The target is UPF0122 protein FEZ08_09760, from the Terrabacteria group.

Target sequence: MEKKVRLISLYELYQQLFTEKQQAYFEEYYFEDLSLAEIAENHQVSRNAVHDQVKKVEHGLETYEAKLGMLEMAMTYEQLLEKIYAAESLETVKALLDEARIEVEVTIGRD

Starting binder: MSYYEQYEKIIELLKKEGKEEKVKKIKEAGEEIEKEFKNFPNPKLKSVLLSMSVIQAFIKILLN

Co-folded model of the target and the binder:
């Protein structure tokens, strides 16, 4: 997954954990494709202040994902559902689900 | 996304083995999940929770 696509996917999951200022800067940079200078002008702050906040959001997104794993879980379950659709027997579906159940129990048990 | 194709696949396989009680349970679970998430406001979070709910229903019905 490309870095920009990953950051946008993480942001859609975790956006409400950031301040309104952080949300505005990240969205202007990544969704509206504004330069750091343009964002700084719009908000009457320095370019470095915008850059620091965007980088803080980027790092925060990866920190939240490291602790919560919601994007990884979404990708895992979506891939599993694709394999189930491709399955040709109930035995295969049960094997896929049994493997997934074990992985879920290990993850929950680590909390 | 509703995962309708996955439900149809499982129903097909269950019918092939004569598991009509589980076919009914799968259909009921699908209807309950779709109703629960019909008006869920966050599209990305909805996708995560929906896929998790579908997988948990499949585990509960097919492995038990």
């Amino acid at each position: 997954m490309e870095k920009k696509v990953r950051l946008i996917s993480l942001y859609e999951l975790y956006q409400q954990l950031f301040t309104e200022k952080q949300q505005a800067y990240f969205e202007e940079y990544y969704f509206e494709d504004l330069s750091l200078a343009e964002i700084a002008e719009n908000h009457q702050v320095s370019r470095n202040a915008v850059h620091d906040q965007v980088k803080k959001v980027e790092h925060g997104l990866e920190t939240y994902e490291a602790k919560l794993g919601m994007l990884e879980m979404a990708m895992t379950y979506e891939q599993l559902l694709e394999k189930i659709y491709a399955a040709e027997s109930l035995e295969t579906v049960k094997a896929l689900l049994d493997e997934a159940r074990i992985e879920v129990e290990v993850t929950i048990g680590r909390d | 996304m509703s995962y309708y194709e996955q439900y149809e696949k499982i129903i097909e396989l269950l019918k092939k083995e004569g598991k009509e009680e589980k076919v009914k349970k799968i259909k009921e679970a699908g209807e309950e999940i779709e109703k629960e998430f019909k008006n869920f406001p966050n599209p990305k979070l909805k996708s995560v929770l929906l896929s998790m709910s579908v997988i948990q229903a499949f585990i509960k019905i097919l492995l038990n």

All structures and binding effects here are computed predictions, not experimental measurements.

## Mutant 1: p.Leu13Ile/p.Asn42Gln/p.Leu45Ile

The starting binder is our first incumbent, the design to beat. Its Leu13, in helix 1, rests on target Ser89 and Leu90. Its loop residue Asn42 grazes target Glu12, and Leu45, in helix 3, meets target Met70.

The mutant ranks worse. Both isoleucines keep their partners, Gln42 brushes target Gln15 and Gln16, and binder Phe58 loses target Leu81. These small shifts offer no clear explanation.

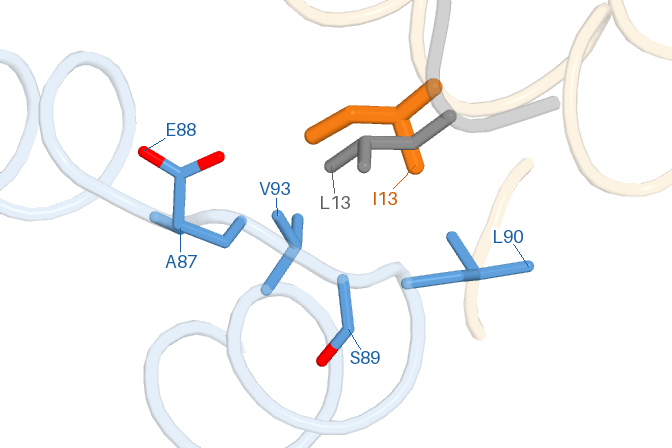
p.Leu13Ile near target Ser89 and Leu90, with the old side chain gray, the new one orange and target residues blue. Dashes in these pictures mark polar contacts in a single prediction; the text follows the consensus of the predictions, so the two can differ.

## Mutant 2: p.Lys9Phe/p.Leu13Met/p.Leu62Trp

Binder Lys9 lies against target Tyr85 and hydrogen-bonds to the backbone there and at Ala87. Binder Leu13 covers target Ser89 and Leu90, while Leu62, late in helix 3, touches target Leu97.

Predicted binding is far worse, and the model finds no reliable placement. Lost hydrogen bonds or tryptophan's bulk could be responsible.

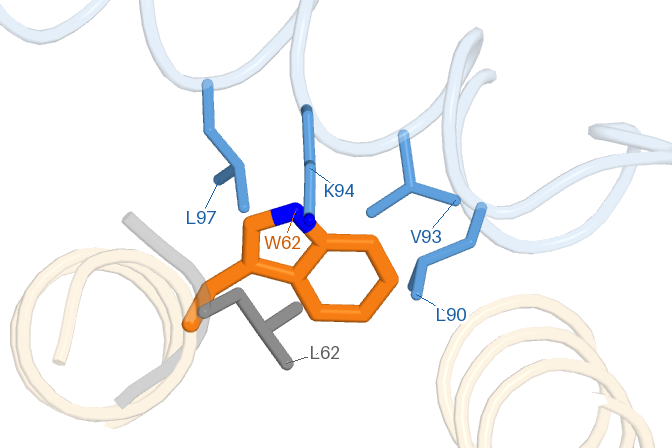
p.Leu62Trp overlaid on the incumbent's pose, near target Lys94 and Leu97.

## Mutant 3: p.Gln6Asp/p.Leu14Phe/p.Val48Pro

In helix 1, Gln6 contacts target Leu81 and Tyr85, hydrogen-bonding to the former's backbone, and Leu14 touches target Leu90. In helix 3, Val48 sits on target Ala74.

The calculation strongly disfavors this mutant and leaves its pose uncertain. Proline may distort the helix, and aspartate is a poor partner for leucine.

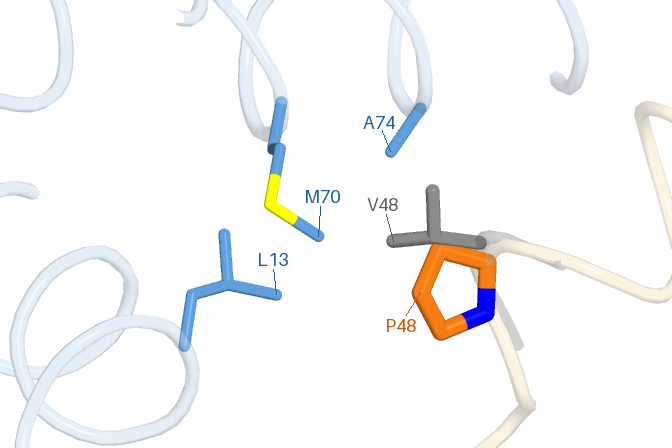
p.Val48Pro superimposed on the incumbent's pose, beside target Met70 and Ala74.

## Mutant 4: p.Glu5Asp/p.Lys9Leu/p.Ile10Ser

Binder Glu5 and Lys9 both lean on target Tyr85, and binder Ile10 reaches target Ile84 and Val93.

By the model, the mutant is much less likely to bind, with no trustworthy pose. Serine probably leaves a hydrophobic patch uncovered, and leucine cannot make lysine's side-chain hydrogen bonds.

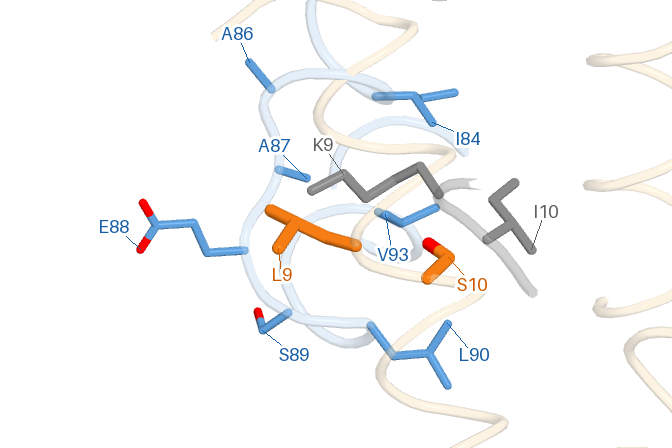
p.Lys9Leu/p.Ile10Ser on the incumbent's pose, with target Ile84, Ala87 and Val93.

## Mutant 5: p.Leu14Phe/p.Ser51Gly/p.Ile59Thr

Binder Leu14 contacts target Leu90. Along helix 3, Ser51 skims target Tyr77 and Leu81, and Ile59 lies on target Leu97 and Arg101.

This combination badly underperforms in silico, again without a dependable pose. Threonine offers less nonpolar surface, and glycine may loosen the helix. Phe14, shared with mutant 3, is another suspect.

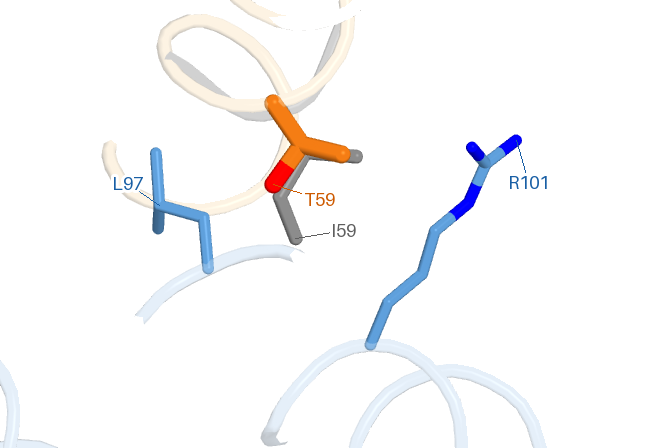
p.Ile59Thr beside target Leu97 and Arg101.

## Mutant 6: p.Gln6Ala/p.Met52Gly

Binder Gln6 sits against target Leu81 and Tyr85, and Met52, in helix 3, lies across target Met73 and Tyr77.

The mutant is predicted to bind better and becomes the incumbent. Ala6 nestles against target Leu81 and Ile84, while Gly52 only brushes Tyr77. The hydrogen bonds from binder positions 6 and 9 disappear, but binder Asn42 gains new ones to target Gln16 and the backbone of target Glu12 and Leu13. Smaller side chains may let the binder settle differently, though neither mutation can take sole credit.

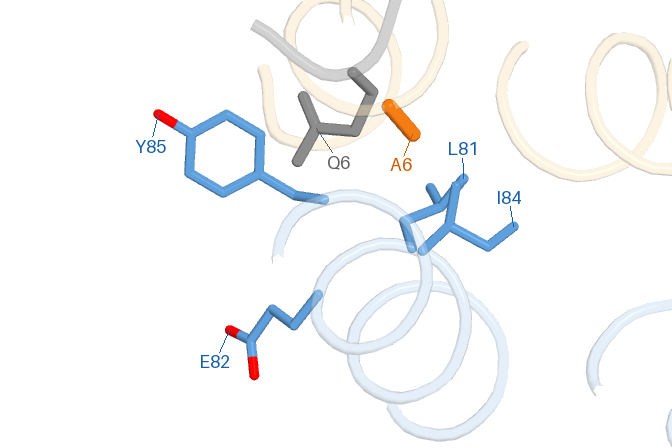
p.Gln6Ala among target Leu81, Ile84 and Tyr85.

## Mutant 7: p.Lys44Arg/p.Val48Leu/p.Ser51Glu

On helix 3, Lys44 touches target Glu12, Val48 meets target Met73, Ala74 and Tyr77, and Ser51 also contacts Tyr77.

The calculation disfavors the trio. Arg44 forms a salt bridge with target Glu78 and Leu48 adds target Met70, but Glu51 brings a negative charge near Glu78. Binder Asn42 also loses its hydrogen bonds to target Leu13 and Gln16, which may outweigh the gains.

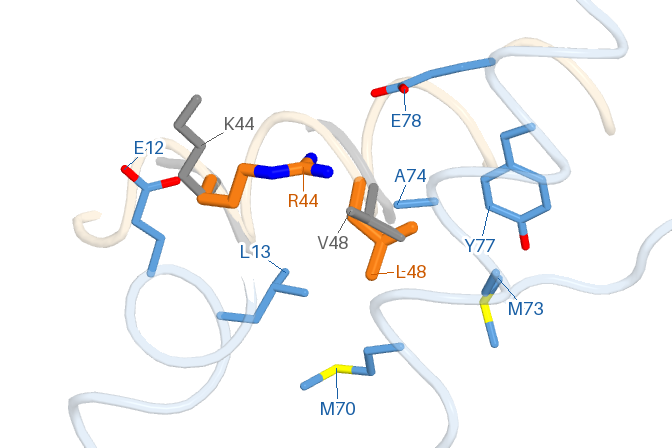
p.Lys44Arg/p.Val48Leu with target Glu12, Met70 and Glu78.

## Mutant 8: p.Glu5Asn/p.Ile10Val/p.Leu45Ile

Binder Glu5 touches target Tyr85, Ile10 contacts target Ile84 and Val93, and Leu45 rests on target Met70.

This mutant ranks better, so all three mutations carry forward. Asn5 keeps Tyr85, Val10 draws back from its partners, and Ile45 adds target Leu13. Binder Phe58 gains target Ile84, and binder Ser2 hydrogen-bonds to target Glu78. Ile45 also appeared in the lower-ranked mutant 1, so the benefit may depend on context or on its companions.

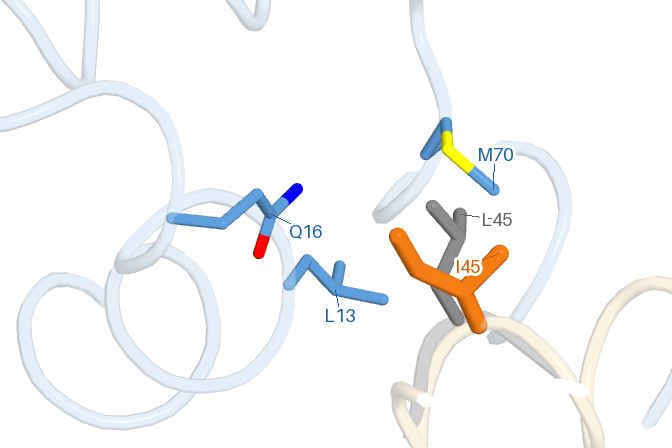
p.Leu45Ile near target Leu13, Gln16 and Met70.

## Mutant 9: p.Ala6Leu/p.Leu62Asp/p.Leu63Phe

Binder Ala6 fits against target Leu81 and Ile84. At the end of helix 3, Leu62 and Leu63 share target Leu97, with Leu63 also touching Lys94 and Asp98.

Predicted binding falls sharply. Leu6 adds target Tyr85 and Phe63 reaches target Leu90 and Val93, but Asp62 makes no lasting contact, and binder Ser2 loses its hold. Putting a charge in place of a hydrophobic contact is a plausible cost.

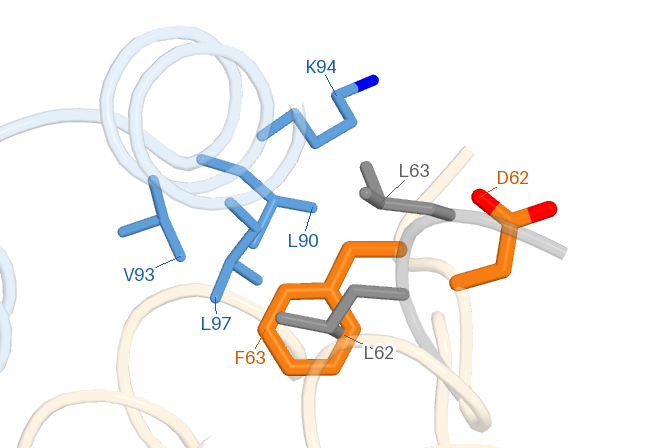
p.Leu62Asp/p.Leu63Phe near target Leu90 and Leu97, with the old binder overlaid on the new pose.

## Mutant 10: p.Lys9Tyr/p.Ile55Glu

Binder Lys9 flanks target Tyr85, while Ile55, midway along helix 3, covers target Tyr77, Leu80 and Leu81.

The pair ranks far worse. Tyr9 hydrogen-bonds to the backbone of target Ala87, but Glu55 loses Leu81 and binder Ser2 lets go. A carboxylate probably pays heavily for shedding water in such nonpolar surroundings.

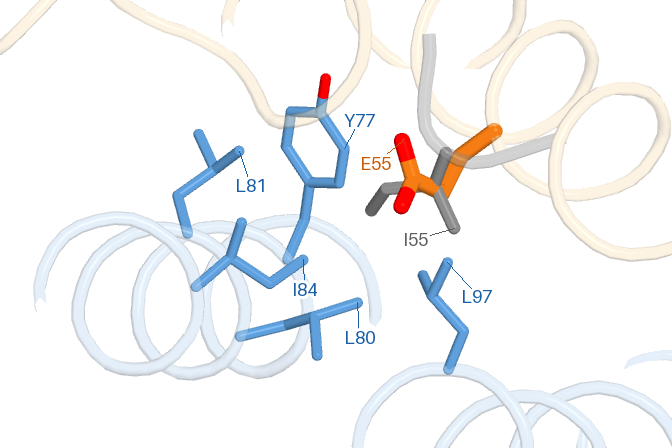
p.Ile55Glu facing target Tyr77, Leu80 and Leu81.

## Mutant 11: p.Glu17Arg/p.Ile55Tyr

Glu17, in helix 1, touches target Leu90, and binder Ile55 occupies the target's Tyr77, Leu80 and Leu81 patch.

The mutant underperforms in silico, even though Arg17 forms a salt bridge with target Glu91. Tyr55 stretches to target Leu97 and Val104 but gives up Leu81, as glutamate did. A compact aliphatic side chain may simply fit best here.

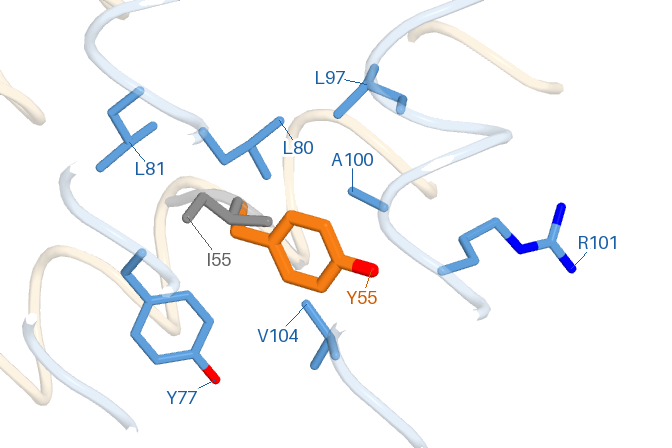
p.Ile55Tyr with target Tyr77, Leu81, Leu97 and Val104.

## Mutant 12: p.Leu14Ile/p.Val48Leu/p.Leu62Tyr

Binder Leu14 meets target Leu90, Val48 contacts target Met70, Ala74 and Tyr77, and Leu62 rests on target Leu97.

By the model, this mutant is less likely to bind. Ile14 keeps its partner and Leu48 adds target Met73, but Tyr62 trades Leu97 for target Leu90 and Lys94. As with Asp62, leaving Leu97 may be the problem.

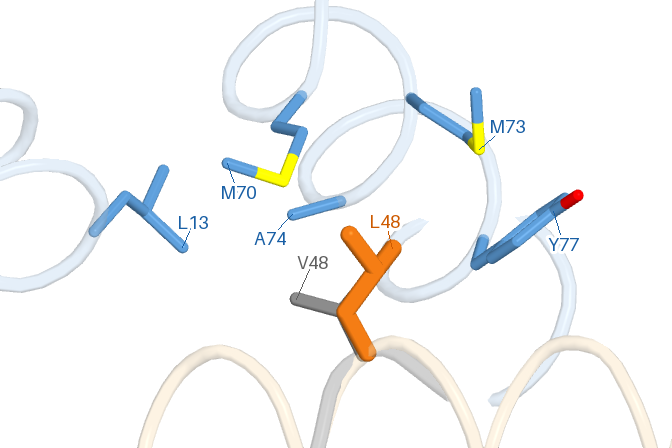
p.Val48Leu beside target Met70, Met73, Ala74 and Tyr77.

## Mutant 13: p.Ala6Gly/p.Gly52Val/p.Leu62Ala

Binder Ala6 touches target Leu81 and Ile84, Gly52 grazes target Tyr77, and Leu62 contacts target Leu97.

The result is strongly disfavored by the calculation. Val52 engages target Met73 and Tyr77, but Gly6 scarcely reaches its partners, Ala62 has no stable contact, and binder Ser2 detaches. Trimming two hydrophobic contacts probably costs more than valine returns.

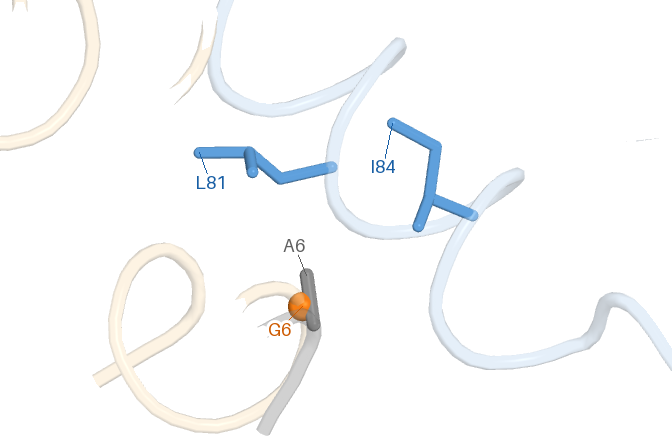
p.Ala6Gly opposite target Leu81 and Ile84.

## Mutant 14: p.Ala6Val/p.Lys9Ile

One helical turn apart, binder Ala6 faces target Leu81 and Ile84, and Lys9 faces target Tyr85.

The mutant is predicted to bind worse. Both new residues keep those partners, yet binder Ser2 loses target Glu78 and Leu81, and binder Phe58 loses target Ile84. Beta-branched side chains suit helices less well and may nudge this one out of position.

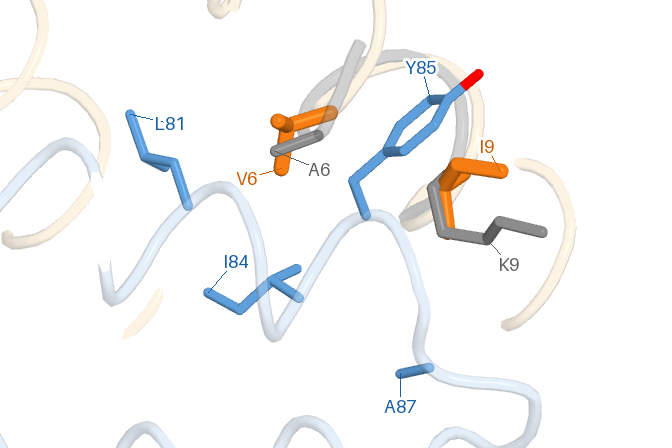
p.Ala6Val/p.Lys9Ile alongside target Leu81, Ile84 and Tyr85.

## Mutant 15: p.Lys46Arg/p.Ser47Glu/p.Val48Leu

Early in helix 3, Lys46 and Ser47 have no persistent target contacts, while Val48 touches target Met70, Ala74 and Tyr77.

This mutant outperforms the incumbent in silico and replaces it. Leu48 adds target Met73, and Arg46 remains unengaged. Glu47 sits near the like-charged target Glu78, and binder Lys44 loses a salt bridge to target Glu12. Fuller hydrophobic packing could help, but Leu48 also featured in mutants 7 and 12, so the contacts do not fully explain the gain.

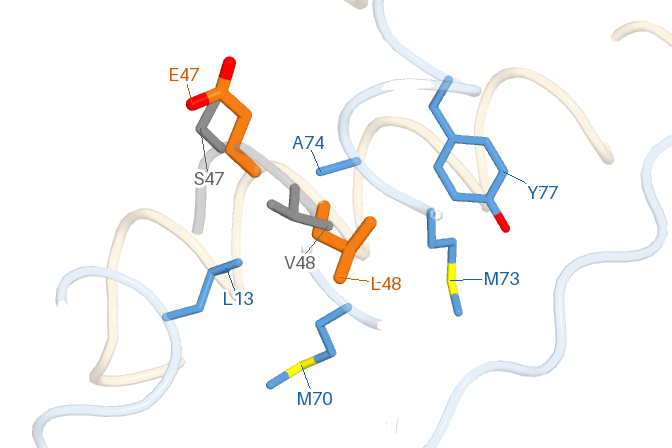
p.Ser47Glu/p.Val48Leu near target Met70, Met73 and Tyr77.

## Mutant 16: p.Gly52Ala/p.Ile59Arg

Binder Gly52 skims target Tyr77, and Ile59 contacts target Leu97, Arg101 and Ile102.

Predicted binding is essentially unchanged, and the incumbent stays. Ala52 sits more firmly on Tyr77. Arg59 keeps Leu97 and hydrogen-bonds to its backbone, but loses Ile102 and approaches the positive Arg101. Gains and losses may cancel.

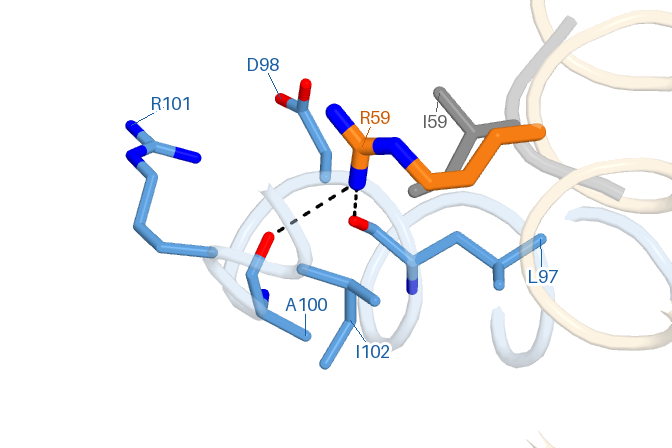
p.Ile59Arg near target Leu97, Arg101 and Ile102.

## What this target wants

The best design is mutant 15, which also carries the mutations of mutants 6 and 8. It ranks far better than the start, with a confidently predicted interface.

Final binder: MSYYNAYEKVIELLKKEGKEEKVKKIKEAGEEIEKEFKNFPNPKIRELLLSGSVIQAFIKILLN

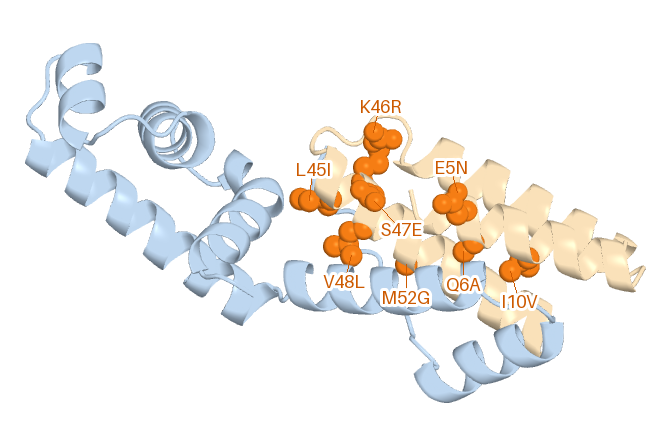
The final complex, with the target pale blue, the binder pale orange and side chains that differ from the start as orange spheres.

The predictions favor a largely hydrophobic helix 3. Binder Ile45 and Leu48 cover the surface around target Met70, Ile55 sits on target Tyr77, Leu80 and Leu81, and Phe58, Ile59, Leu62 and Leu63 surround target Leu97. On helix 1, they favor a small alanine at position 6 against target Leu81 and Ile84, lysine at 9 beside target Tyr85, and leucines at 13 and 14 over target Leu90. Binder Ser2 and Asn42 supply hydrogen bonds, and glycine or alanine appears acceptable at 52.

The calculations argue against acidic or aromatic residues at binder positions 55 and 62, shrinking Leu62, serine at 10 and proline at 48. In these models, an added salt bridge is no guarantee of improvement. Because every mutant combines mutations, each single-position preference remains an inference.